Nanobody variants against a YdhG-like domain-containing protein

Target, YdhG-like domain-containing protein: MPGERQTTIKKRNPKSLRGKEGKGGDSPSELIDARIKELSDWRGETLARVRILIKQADPEVVEEVKWRKPSNPAGVPVWSHAGMICTGETYKNVVKMTFAKGASLKDPSSLFNSSLEGNTRCAIDFHEGDNIDEKALKALIRAAVALNTKE

Starting nanobody binder and first baseline, numbered sequentially along the chain: QVQLQESGGGLVQAGGSLRLSCAVSGSISESYLMGWYRQAPGKQREFVASIFSDGTKFYRDSVKGRFTISRDNAKNTVYLQMNSLKPEDTAVYYCNALDLGPDSPTGSNDYWGQGTQVTVSS

Here is the predicted structure of the unmutated complex.
Amino acid sequence: MPGERQTTIKKRNPKSLRGKEGKGGDSPSELIDARIKELSDWRGETLARVRILIKQADPEVVEEVKWRKPSNPAGVPVWSHAGMICTGETYKNVVKMTFAKGASLKDPSSLFNSSLEGNTRCAIDFHEGDNIDEKALKALIRAAVALNTKE
Amino acid sequence: QVQLQESGGGLVQAGGSLRLSCAVSGSISESYLMGWYRQAPGKQREFVASIFSDGTKFYRDSVKGRFTISRDNAKNTVYLQMNSLKPEDTAVYYCNALDLGPDSPTGSNDYWGQGTQVTVSS
Repeated sequence: MPGERQTTIKKRNPKSLRGKEGKGGDSPSELIDARIKELSDWRGETLARVRILIKQADPEVVEEVKWRKPSNPAGVPVWSHAGMICTGETYKNVVKMTFAKGASLKDPSSLFNSSLEGNTRCAIDFHEGDNIDEKALKALIRAAVALNTKE
Repeated sequence: QVQLQESGGGLVQAGGSLRLSCAVSGSISESYLMGWYRQAPGKQREFVASIFSDGTKFYRDSVKGRFTISRDNAKNTVYLQMNSLKPEDTAVYYCNALDLGPDSPTGSNDYWGQGTQVTVSS
């Protein structure tokens, strides 16, 4: 399948943030790009890698930025497919990926390590030096999509 | 299909420098994250440095100021310049590419090289 081709370099511009609608980078994807780029350390890379893995697991995923408030004008990156799947937040020493229905997901690789006491949400806290189990993460994302679509 | 080939590893004394290269063959989209991970014996693979397709760079905190990641588009090659090397930098270094190409909605866009050994003697 793959090879197909080729694999050609697409025309998508590496400047990923510019110039389409609005002058300030108003689309949710552009806001997420900006958030990642503000962080020039391991947190930015982690959020970028998580974002890429989400898109690989679910190419139809919709990117959003929610809960923009005066106290948090940047809001929170959100990934949705038939409802919210997860969020991606960065803090001083942690990147937190919260799954909206995490408590209802099978987690055979024990990725969830935070927010375990709730009835609905569960989270993965990443710290510097943590490995991302890419296959397990993609599987968890696919399971979350299936739950939203009543698979 | 993207293939990655690392080179530039070797043995070097503490305080020395090495430059790793990762030659990219095949087609990669204009939207990508490429970089370097390393794995020492008995340890998990860890992030070292990455470069986004627009030139934005990310570093592990312990290598900031010592390592520089860069890309030469004319040679289709990603580099890791490693200065002020320490024995704890000893590891196999792997090149990695994540490709967000729209033509592969369910395919694997996560590519890895075979690794190059870096050994820093005290």

All structures and binding effects described here are computed, not measured.

(1) T56I and F58M, in CDR2, are together predicted to stabilize the complex. Binder Ile56 rests against target Lys37, as threonine did. The flexible Met58 keeps the phenylalanine's contacts with target Ser40, Gly44 and Glu45, but trades Ile36 and Leu39 for Asp41. The binder shifts, and its framework Tyr37 and Gln44 gain packing against target Glu45 and Asn131, respectively. Neither edit can be credited alone, and both enter the baseline.

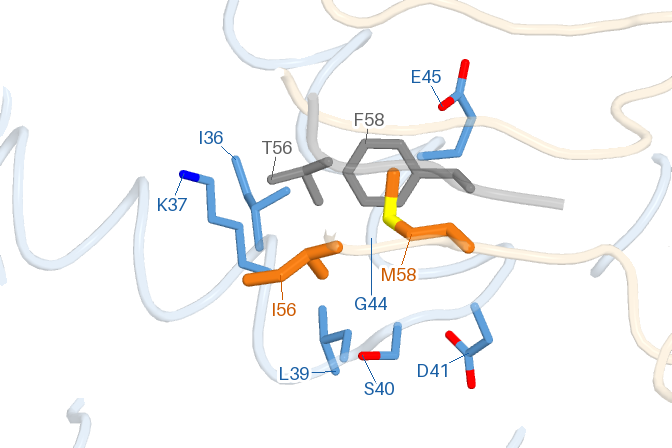
F58M and T56I with target Ile36, Lys37, Leu39, Ser40, Asp41, Gly44 and Glu45, showing old side chains in gray, new ones in orange and target residues in blue. Here and below, any dashes link polar atoms that lie close in one sampled model; the text counts only contacts that most of the models share.

(2) I56Y is predicted to destabilize the complex strongly. The tyrosine keeps the contact with target Lys37 and adds hydrogen bonds to its backbone and to Ser40. However, binder Tyr37 loses its hydrogen bond to target Arg49. Accommodating the large ring may cost more than the new bonds return. Ile56 stays.

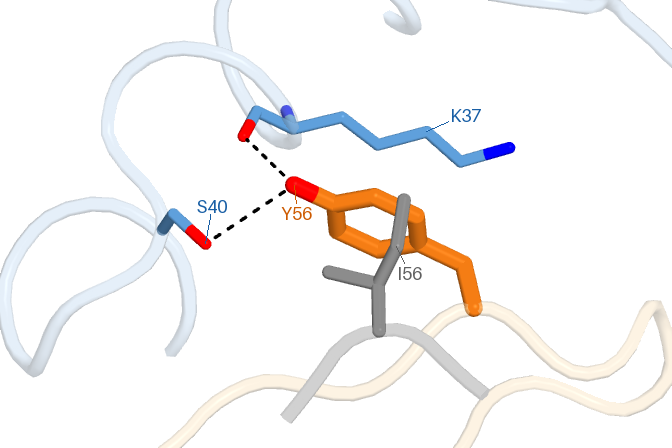
I56Y with target Lys37 and Ser40.

(3) With D54E, in CDR2, predicted binding is reduced. Both acids form a salt bridge with target Lys37, and glutamate also packs against it as the pose moves. The shorter aspartate may hold this charge pair at a more suitable spacing, and it is retained.

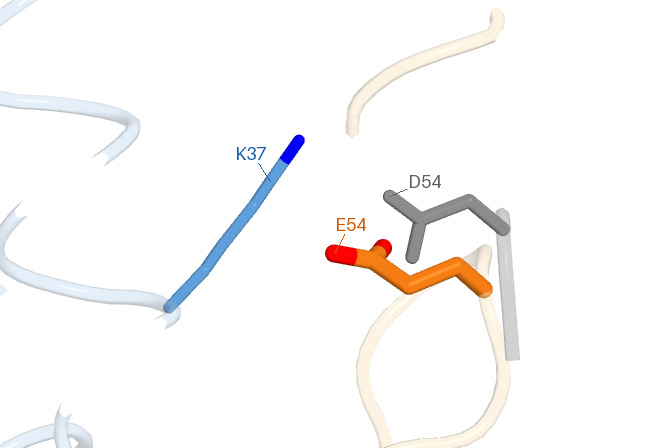
D54E with target Lys37.

(4) Y59S, in CDR2, is predicted to be helpful. Tyrosine and serine alike only graze target Ser40, Asp41 and Trp42, but binder Lys64 now hydrogen-bonds to the backbone of target Ser40. The smaller side chain may help indirectly, by letting this stretch settle against the target loop. Ser59 joins the baseline.

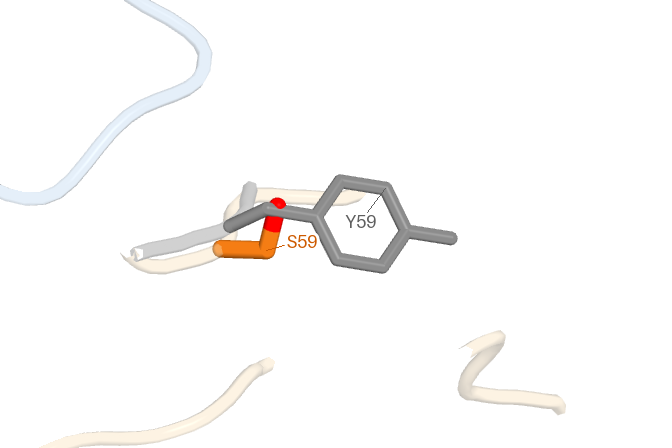
Y59S, with no target residue near enough to be drawn.

(5) For L98R, in CDR3, the predicted effect is strongly negative. Binder Leu98 lies against target Arg49, whereas the variant cannot be placed reliably on the target. A long, positive side chain beside another arginine plausibly brings repulsion and crowding. Leucine is kept.

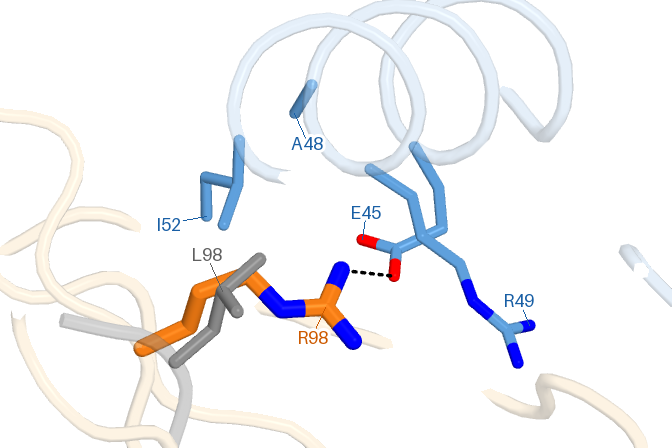
L98R with target Glu45, Ala48, Arg49 and Ile52.

(6) With S31I in CDR1, K57P in CDR2 and N109D in CDR3, predicted binding is improved. Binder position 31 has no consistent target contact before or after, and position 57 still only skims target Ser40. Asp109 gives up the asparagine's packing on target Ile52 and hydrogen bond to Gln56. The visible gain is at binder Tyr32, which now hydrogen-bonds to target Asp33 and Arg51, perhaps because CDR1 sits differently. All three edits are carried forward, their separate contributions unknown.

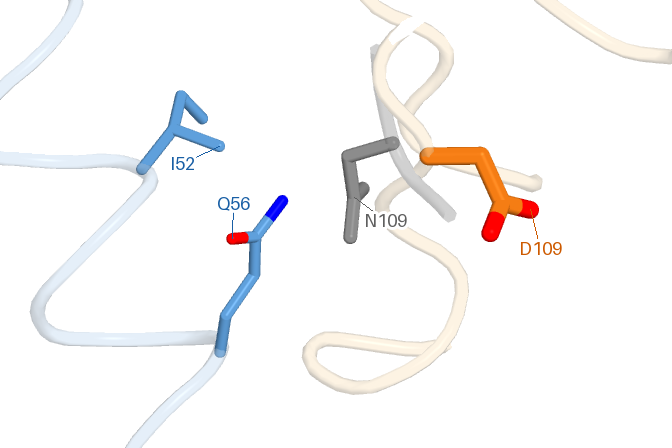
N109D with target Ile52 and Gln56.

(7) L33P in CDR1 and L100I in CDR3 are predicted to be very harmful as a pair. Binder Leu33 lightly touches target Glu45 and Ala48, and proline brushes only Glu45. Ile100 keeps the leucine's packing on target Ile52, while the pose shifts. These small contact changes explain little, although proline could distort the backbone beside binder Tyr32. Neither edit is adopted.

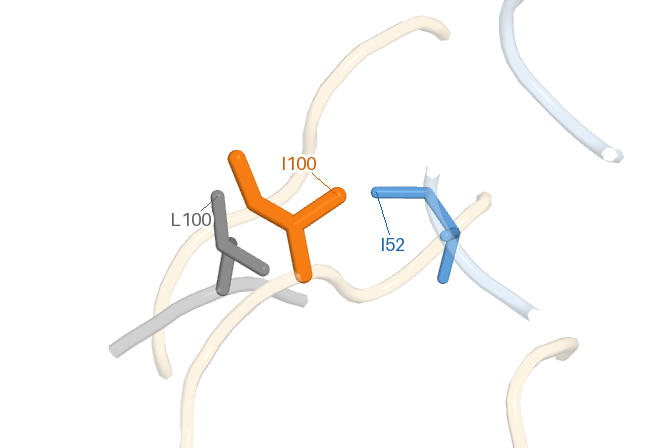
L100I with target Ile52.

(8) L100I with S104P, both in CDR3, leaves predicted binding essentially unchanged. Ile100 lies against target Lys55 as well as Ile52, and Pro104 meets target Pro59, where serine had no steady partner. The added contacts bring no evident benefit, so the baseline stands.

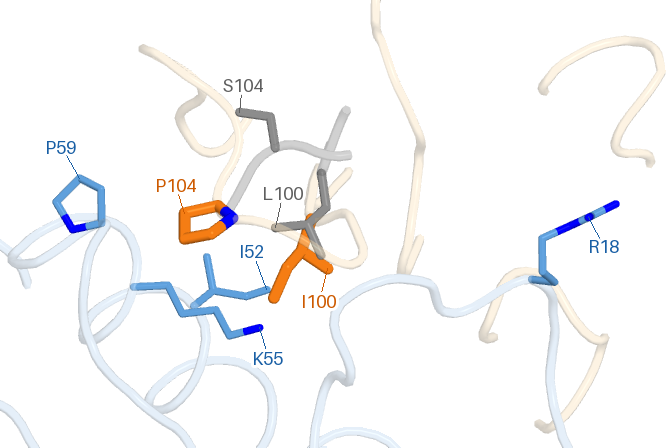
L100I and S104P with target Arg18, Ile52, Lys55 and Pro59.

(9) F52L and P57K in CDR2, with S108P in CDR3, are predicted to destabilize the complex greatly. Binder Phe52 packs against target Ile36 and Lys37, whereas leucine merely grazes Ile36 and Ala48. Position 57 stays marginal to target Ser40, and Pro108 loses the serine's faint contact with target Gln56. Removal of the broad aromatic surface is a likely cause, though it is not isolated. The edits are dropped.

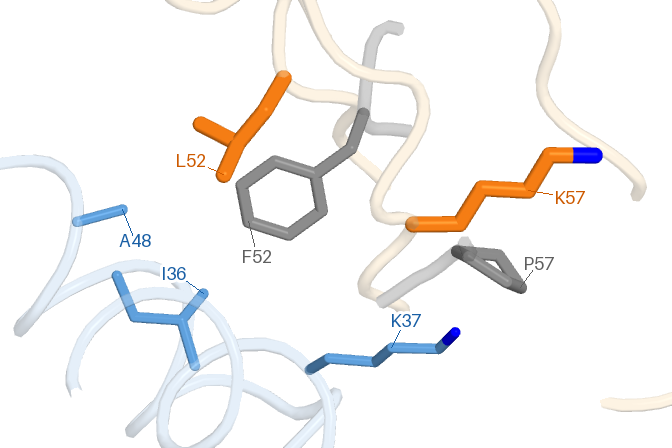
F52L and P57K with target Ile36, Lys37 and Ala48.

(10) With Y32F and L33I in CDR1 and S59A in CDR2, predicted binding is sharply reduced. Phe32 still packs on target Ile52 but lacks the hydroxyl that bonded to Asp33 and Arg51. Ile33 remains as peripheral as leucine, and Ala59 loses the serine's main-chain hydrogen bond with target Ser40. Either polar loss could contribute, and the baseline is unaltered.

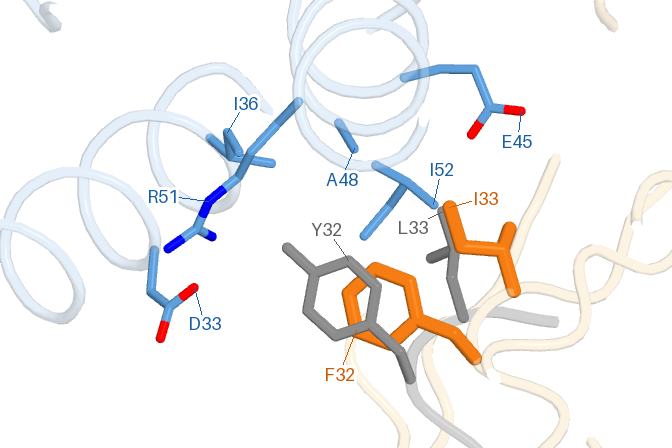
Y32F and L33I with target Asp33, Ile36, Glu45, Ala48, Arg51 and Ile52.

(11) Combining L98R and L100I has a large negative predicted effect. Both baseline leucines pack against target Ile52, but the variant has no dependable bound arrangement. The resemblance to variant 5 points to the arginine, which would bring charge to a hydrophobic contact near target Arg49. Both leucines remain.

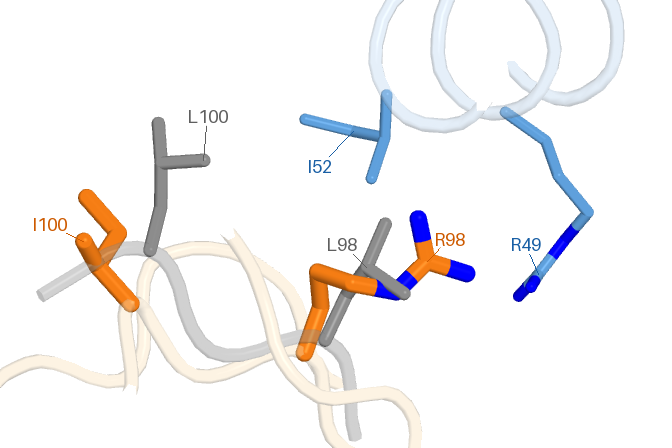
L100I and L98R, laid onto the baseline pose, with target Arg49 and Ile52.

(12) I56Y, S108Q and D109N together are predicted to be harmful. Tyr56 again hydrogen-bonds to target Ser40 and the Lys37 backbone. In a shifted pose, Gln108 loses the serine's slight contact with target Gln56, while Asn109 lies closer against that residue than aspartate did. As in variant 2, extra hydrogen bonds yield no net gain, though the edits cannot be separated here. None is kept.

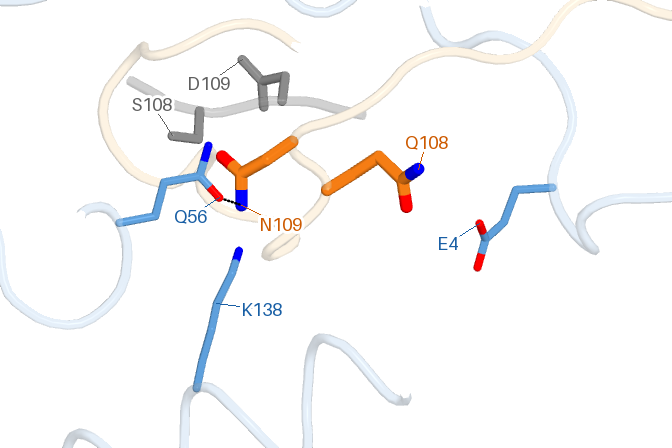
D109N and S108Q with target Glu4, Gln56 and Lys138, the old binder laid onto the new pose.

(13) Y32M, F52D and D54E are predicted to destabilize the complex severely. No reliable pose emerges, so new contacts cannot be assigned. Methionine cannot reproduce the hydrogen bonds of binder Tyr32, aspartate replaces the ring that covered target Ile36, and D54E was already unfavorable alone. Several losses may add up, and the baseline holds.

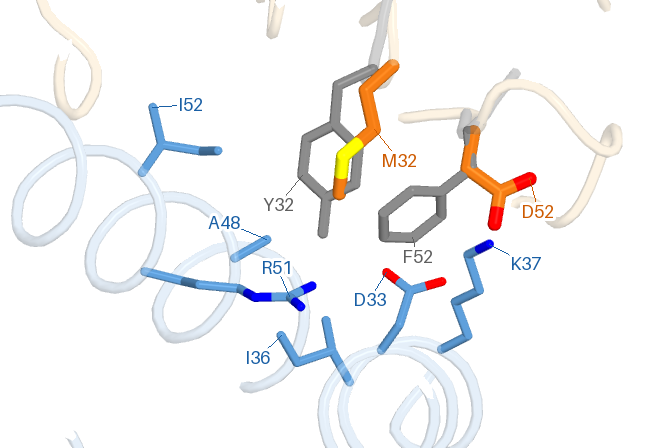
Y32M and F52D, laid onto the baseline pose, with target Asp33, Ile36, Lys37, Ala48, Arg51 and Ile52.

(14) L100I alone is predicted to be harmless, with no clear gain. Either hydrophobic isomer packs against target Ile52. This tolerance implicates L33P in variant 7 and L98R in variant 11. Leu100 stays in the baseline.

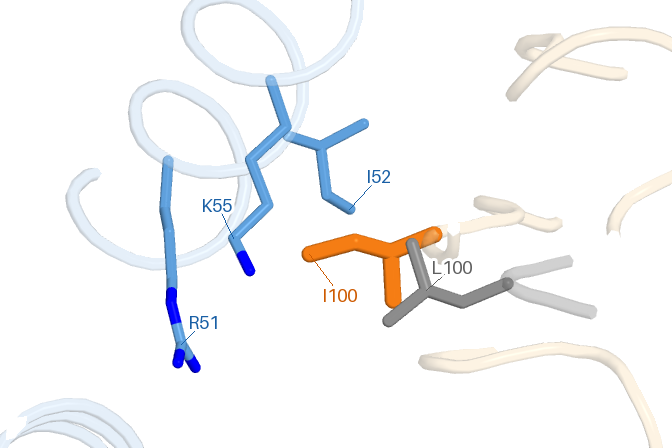
L100I with target Arg51, Ile52 and Lys55.

(15) L98R alone, on the current baseline, is predicted to be very harmful. Leucine packs on target Ile52, and with arginine the binder again finds no convincing placement. This supports the inference that a positive charge fits poorly beside target Ile52 and Arg49. The edit is discarded.

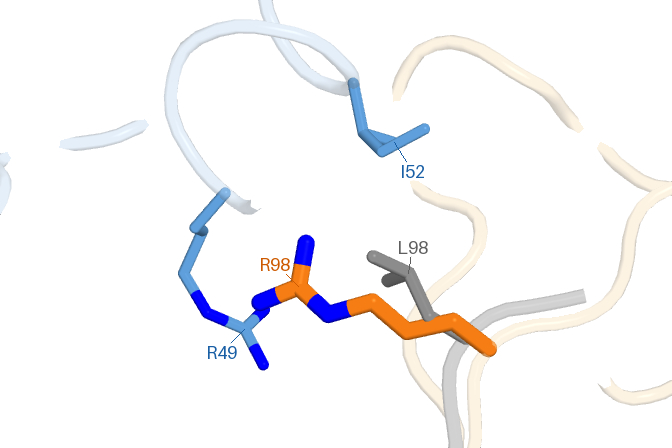
L98R, laid onto the baseline pose, with target Arg49 and Ile52.

(16) With D110A, in CDR3, predicted binding is about unchanged. Binder Asp110 forms a salt bridge with target Arg49 but also sits near the like-charged Glu134. Alanine removes both interactions, which may roughly cancel. Asp110 is retained.

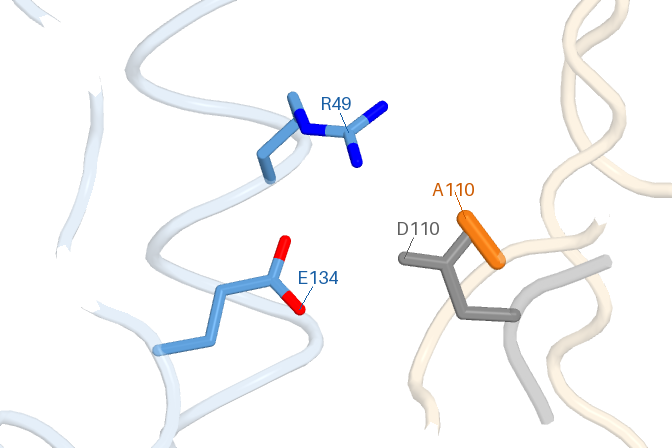
D110A with target Arg49 and Glu134.

The best design is variant 6, which carries S31I, T56I, K57P, F58M, Y59S and N109D. Its predicted binding is greatly improved over the start, and its interface is modelled with confidence.

Final sequence: QVQLQESGGGLVQAGGSLRLSCAVSGSISEIYLMGWYRQAPGKQREFVASIFSDGIPMSRDSVKGRFTISRDNAKNTVYLQMNSLKPEDTAVYYCNALDLGPDSPTGSDDYWGQGTQVTVSS

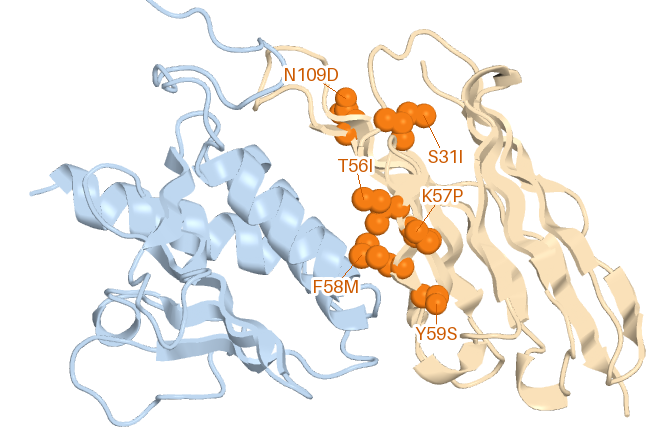
The final complex, with the target in pale blue, the binder in pale orange and side chains that differ from the start as orange spheres.

The predictions favor a binder that covers the target's helical face with hydrophobic side chains and meets the surrounding charges with polar partners. Target Ile52 takes binder Leu98, leucine or isoleucine at 100, and the ring of Tyr32, whose hydroxyl bonds to target Asp33 and Arg51. Target Ile36 and Lys37 suit an aromatic at binder position 52, with a short acid at 54 and an aliphatic residue at 56 beside the lysine. Around target Ser40, the favored arrangement is binder Met58 and a small Ser59, with hydrogen bonds to the target backbone. Binder Tyr37, Phe47, Ser50 and Asn96 engage the patch formed by target Trp42, Glu45 and Arg49, although these binder positions are not varied here.

The predictions disfavor binder arginine at 98, tyrosine at 56, glutamate at 54 and probably proline at 33. Replacing Tyr32 or Phe52 also appears costly, though only in combination with other edits is this tested. An added hydrogen bond or contact does not by itself improve predicted binding.